# Side-chain substitutions in a nanobody against ribosome hibernation promoting factor

A tyrosine, set on a helix just after a glutamate, was the most distinctive residue of the site examined here. The target was ribosome hibernation promoting factor from Candidatus Cloacimonadota, possibly one domain of it, and the binder was a nanobody of 117 residues. All structures and effects on binding described below were computed, and none was measured in a laboratory.

Target sequence: MQITITARHFELTDPIKEYAEGAIRGLKKYFDHIIIAEMILQVEKNRNIAELNLRVKKLTLVAKARENDMYTAIDSVVRKMERQIKRKIGKMKNHHSNGKVALKKLDSVEFETPNIIRKSLKPVELDLDNAIDAISKSQDDFFIFKNVGADNVTMVKKIKDGFEVIEIQ

Starting nanobody: DVQLVESGGGVVQPGGSLRLSCVASGYTYNLYITGWYRQAPGKEREKVAHILRNGYTEYADSAKGRFTISRDESKNTVYLQMNSLRPEDTAAYYCRAFHSSLDRWYWGQGTLVTVSS

Residues were numbered sequentially along each chain, not by an antibody scheme. Each mutant carried one or two swaps in the nanobody and was compared with the parent sequence, meaning the best design up to that point.

## 1. R53Y and W105Y

The first mutant placed tyrosines at position 53 in CDR2 and position 105 in CDR3. The starting nanobody had no reliably predicted pose, so neither old residue had assignable contacts. The mutant ranked better and became the parent sequence. Y53 lay against target Y19 and K119, while Y105 rested on target P15 and hydrogen-bonded to E18. Tyrosine's ring and hydroxyl plausibly suited this mixed surface, although the two swaps could not be credited separately here.

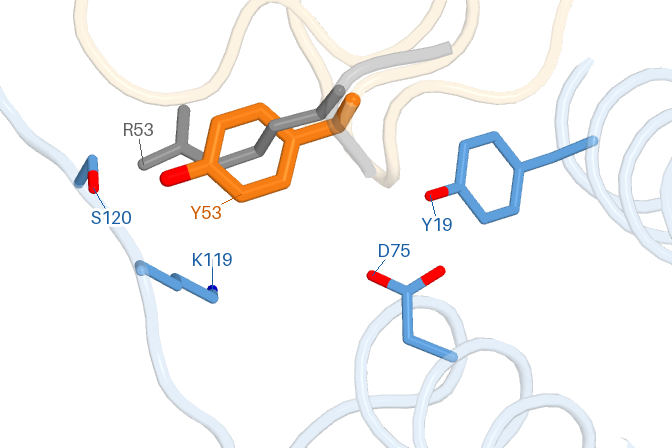
R53Y near target Y19 and K119, with the old side chain in gray, the new in orange and target residues in blue. Each close-up shows one of several predicted models, with close polar atoms joined by dashes; the description keeps to bonds found in a majority of the models.

## 2. Y53R

This swap returned arginine to position 53, removing the ring that touched target Y19 and K119. Predicted binding was far weaker, and no dependable pose remained. Y105 alone was therefore insufficient. A flexible cation probably fitted less well than a ring between a tyrosine and a positively charged lysine.

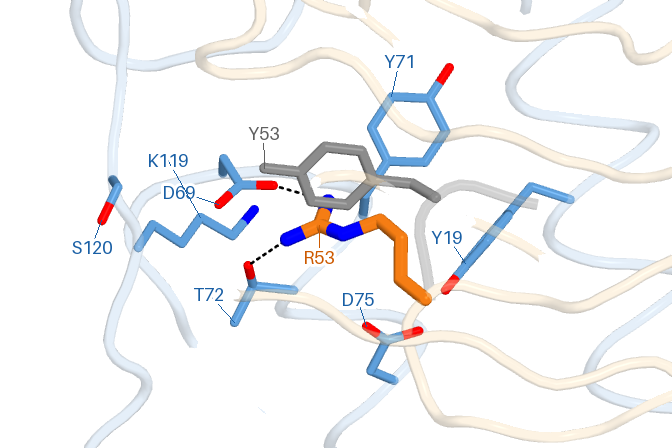
Y53R among target Y19, D75 and K119.

## 3. Y56W and S101G

In CDR2, Y56 had contacted target A23, G26 and V78 and hydrogen-bonded to E82; in CDR3, S101 had hydrogen-bonded to target D140. With tryptophan and glycine in their places, the mutant ranked far worse and could not be docked with confidence. Both swaps removed a hydroxyl, and the larger indole may have crowded the helix, but the responsibility could not be divided.

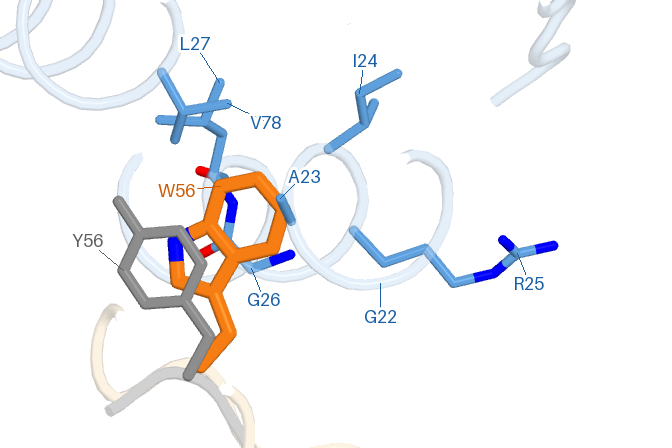
Y56W beside target A23, G26, L27 and V78.

## 4. L102G

Glycine replaced L102, a CDR3 residue with no persistent target contact. The result was a much poorer predicted binder without a settled pose. Contacts did not explain this, though glycine may have made the loop too flexible to present its other side chains.

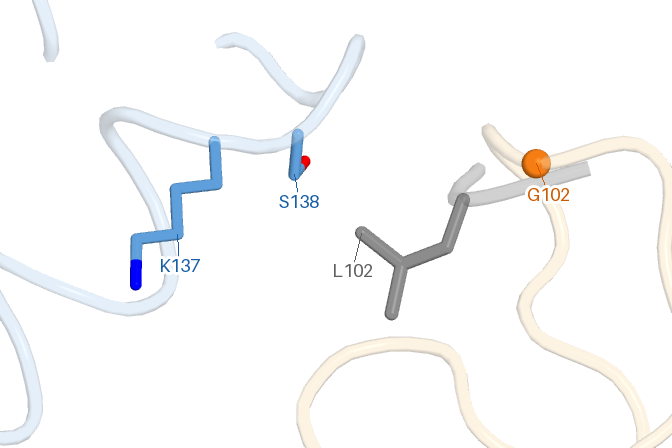
L102G near target K137 and S138.

## 5. Y53R and Y56D

Both CDR2 tyrosines were exchanged for charged residues. Y53 had touched target Y19 and K119, and Y56 had covered A23, G26 and V78 while bonding to E82. This mutant was expected to be a far weaker binder, and its placement was uncertain. Y53R had done as much alone, so the effect of Y56D was unresolved, although a carboxylate seemed ill suited to a nonpolar patch bordered by glutamate.

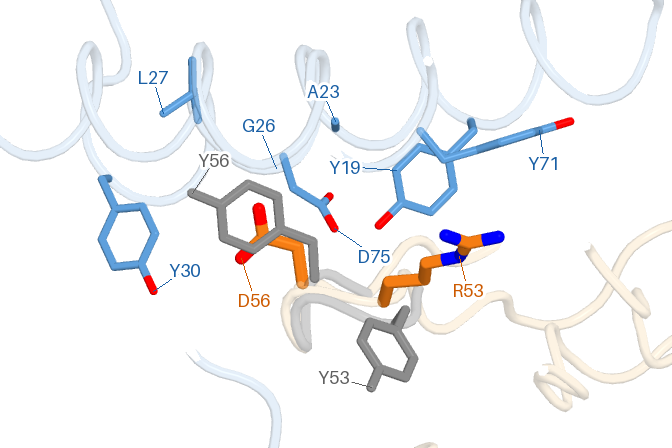
Y56D and Y53R with target Y19, A23, G26, L27 and Y30.

## 6. Y32R

Y32 in CDR1, which lay against target Y19 and Y71 and hydrogen-bonded to K119, was changed to arginine. Predicted binding was far stronger, and the swap entered the parent sequence. R32 kept both aromatic contacts and formed salt bridges with target D69 and D75. Elsewhere, nanobody E58 met target R25, and the S101 backbone bonded to target S138. Arginine probably succeeded because its long chain could lie along the rings while its charged tip reached the aspartates.

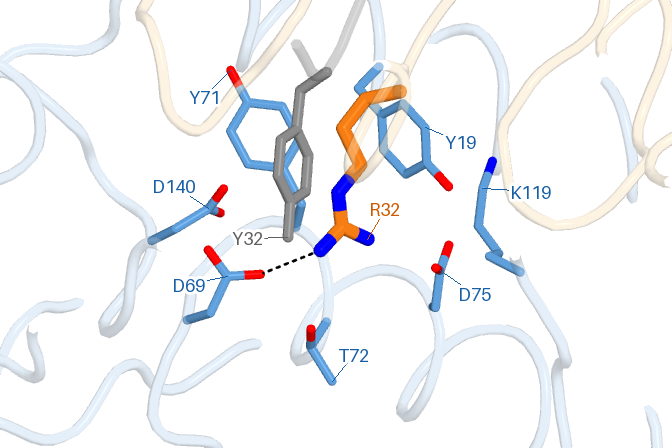
Y32R among target Y19, D69, Y71 and D75.

## 7. D103N

D103 in CDR3 only grazed target K137, and asparagine removed its charge while keeping its shape. The mutant ranked about the same and was not retained. N103 had no lasting contact, and the bond from the S101 backbone to target S138 disappeared. Neither that bond nor the charge appeared to matter much.

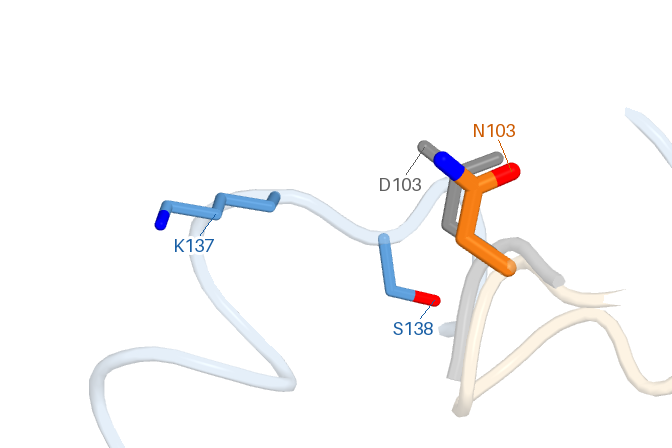
D103N near target K137 and S138.

## 8. D103A

The same aspartate, with its marginal contact to target K137, was next shortened to alanine. This mutant was a poorer predicted binder. A103 had no regular partner, and the S101 bond to target S138 was again lost, while nanobody G26 gained a backbone bond with target K122 and nanobody E73 touched target I117. These changes gave no clear explanation. Since asparagine had been tolerated, a small polar group may have helped shape the loop.

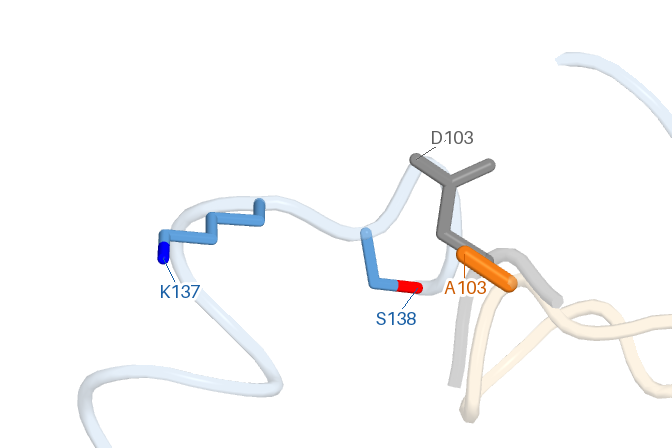
D103A near target K137 and S138.

## 9. L52Y

Tyrosine was introduced at CDR2 position 52, where leucine had fitted against target Y19, G22 and A23. The mutant ranked far worse, with no credible pose. Glycine and alanine allow a close approach to a helix, and a longer, rigid ring probably could not fit the space that leucine had filled.

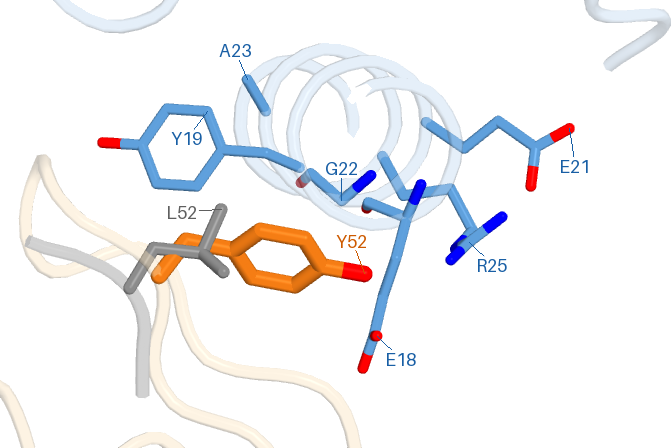
L52Y facing target Y19, G22 and A23.

## 10. T28A

T28 in CDR1, which had no consistent target contact, became alanine. Predicted binding was essentially unchanged, and the parent sequence was kept. A28 brushed target L121, and nanobody R32 gained a salt bridge with target D140 to no evident benefit. The threonine side chain thus seemed dispensable.

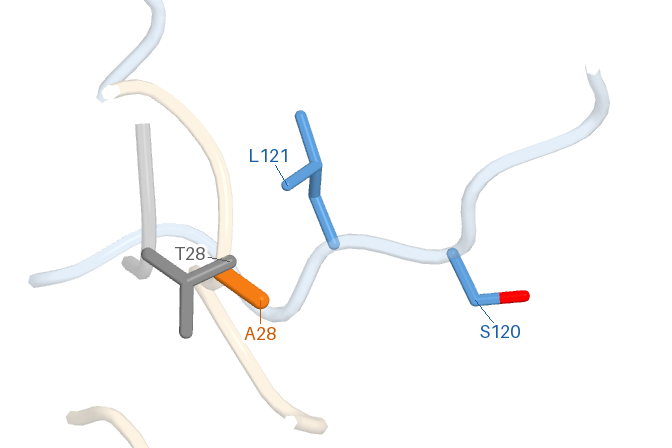
T28A near target S120 and L121.

## 11. S100Q

Glutamine replaced S100, a CDR3 residue that touched target Y71. The mutant was expected to be a stronger binder and became the parent sequence. Q100 kept the Y71 contact and hydrogen-bonded to target D69, while R32 gained a bond to target T72. Nanobody Y29 lost contact with target L121, and S101 lost its bonds to S138 and D140. The longer amide apparently reached an acceptor that serine could not, outweighing these peripheral losses.

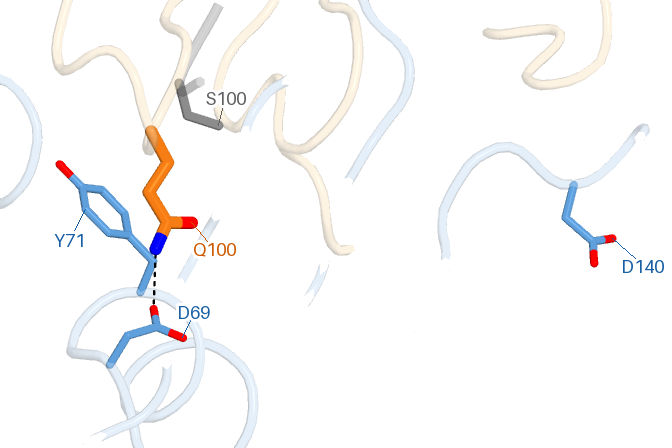
S100Q with target D69, Y71 and D140.

## 12. Y27H and R96H

Histidines replaced Y27 in CDR1, which had no stable target contact, and R96 in CDR3, which formed a salt bridge with target E18. Predicted binding was much weaker. Neither histidine engaged the target steadily, and nanobody Y56 lost contact with target L27. Histidine, shorter than arginine and mostly neutral, was an unlikely partner for E18, but the swap at position 27 could also have been responsible.

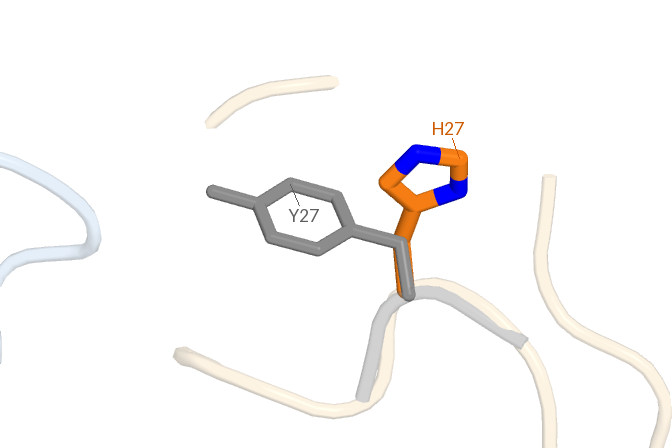
Y27H, with no target residue close enough to be drawn.

## 13. Y56M and Y105I

Two tyrosines gave way to nonpolar side chains. Y56 had by then spanned target A23, G26, L27, Y30 and V78 and bonded to E82, while Y105 touched P15 and bonded to E18. The mutant was a far poorer predicted binder and had no trustworthy pose. Each swap removed a flat ring and a hydrogen bond to glutamate, and either or both could have caused the decline.

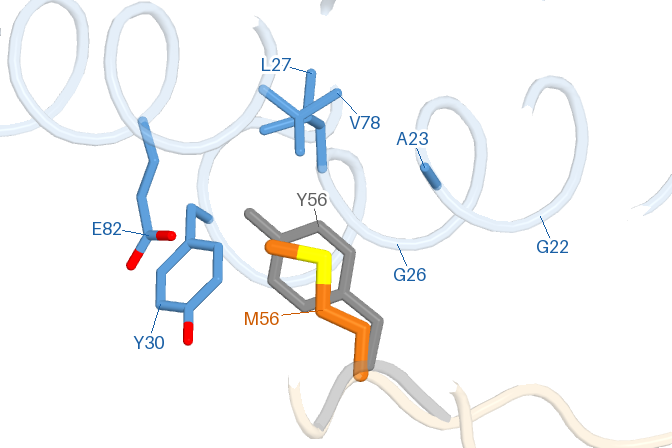
Y56M among target A23, G26, L27, Y30, V78 and E82.

## 14. F98L

F98 in CDR3, which lay against target P15 and Y71, was reduced to leucine. The mutant ranked far worse. L98 still touched both residues, and S101 regained its bonds to target S138 and D140. However, the nanobody N54 backbone lost its bond to target Y19, and Y56 drew away from target L27 and Y30. The smaller side chain may have shifted the whole nanobody, loosening the fit of CDR2.

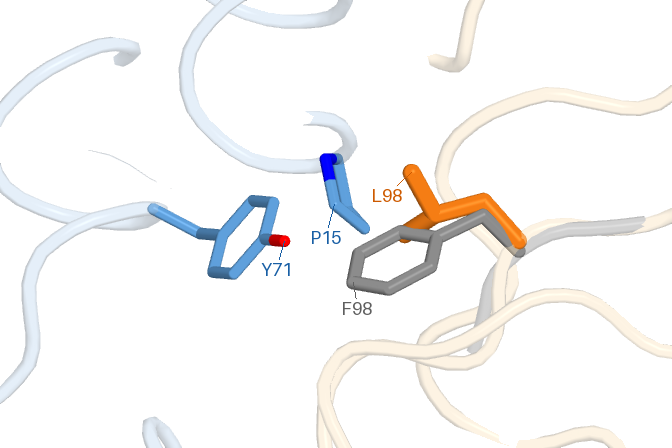
F98L against target P15 and Y71.

## 15. D103N

Asparagine was tried at position 103 again, now in the parent sequence containing Q100, where the aspartate lightly touched target P15. Predicted binding hardly changed, and the swap was not kept. N103 made the same faint contact, and nanobody T57 gained a hydrogen bond to target K29. Once more the charge seemed unnecessary.

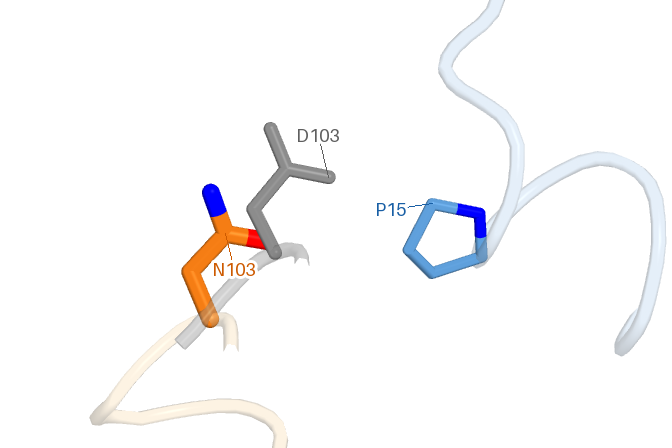
D103N beside target P15.

## 16. Y27F

This swap removed only the hydroxyl of nanobody Y27, which had no sustained contact with the target. The mutant was expected to be a far weaker binder. F27 likewise had no steady partner, so the interface offered no explanation; the hydroxyl may have supported the conformation of CDR1. This sensitivity also meant that the decline in mutant 12 could not be assigned to R96H.

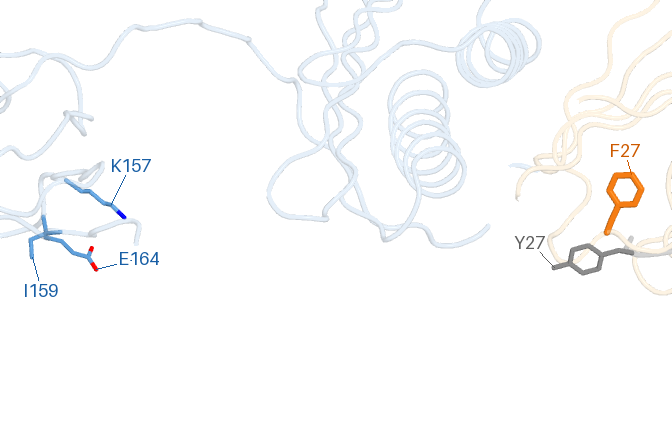
Y27F with target K157, I159 and E164.

## The resulting design and the preferences of the site

The best design was mutant 11, which carried Y32R, R53Y, S100Q and W105Y. It ranked far better than the starting nanobody, and its interface was predicted with moderate confidence.

Final nanobody: DVQLVESGGGVVQPGGSLRLSCVASGYTYNLRITGWYRQAPGKEREKVAHILYNGYTEYADSAKGRFTISRDESKNTVYLQMNSLRPEDTAAYYCRAFHQSLDRYYWGQGTLVTVSS

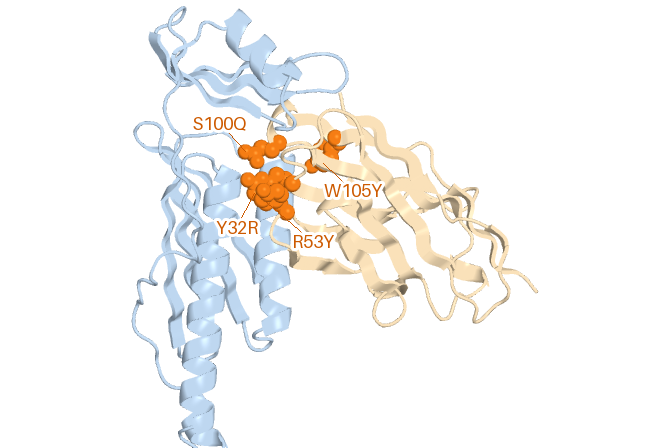
The final complex, with the target in pale blue, the nanobody in pale orange and side chains differing from the start as orange spheres.

The predictions favored surrounding target Y19 with nanobody R32, I33, L52 and Y53, together with a backbone hydrogen bond from N54. Position 53 preferred tyrosine to arginine, whereas position 52, facing target G22 and A23, preferred the more compact leucine to tyrosine. Position 98 favored an aromatic ring against target P15 and Y71.

Acidic target residues were best met by hydrogen-bond donors with enough reach. Arginine at position 32, paired with D75 and bonded to T72, gave the largest single-swap gain, and glutamine at position 100 reached D69. Target E18 was engaged by R96 and Y105, and E82 by Y56, whose ring also covered the patch from A23 to Y30. These last three residues appeared worth keeping, although they were changed only in double mutants. Nanobody E58 formed a salt bridge with target R25, which also lay near the like charge of framework K47, a position left untested.

The predictions disfavored added bulk at position 52, arginine at 53 and a smaller side chain at 98. They also argued against removing the Y27 hydroxyl, placing glycine at 102 or placing alanine at 103, even though those positions had little or no contact with the target.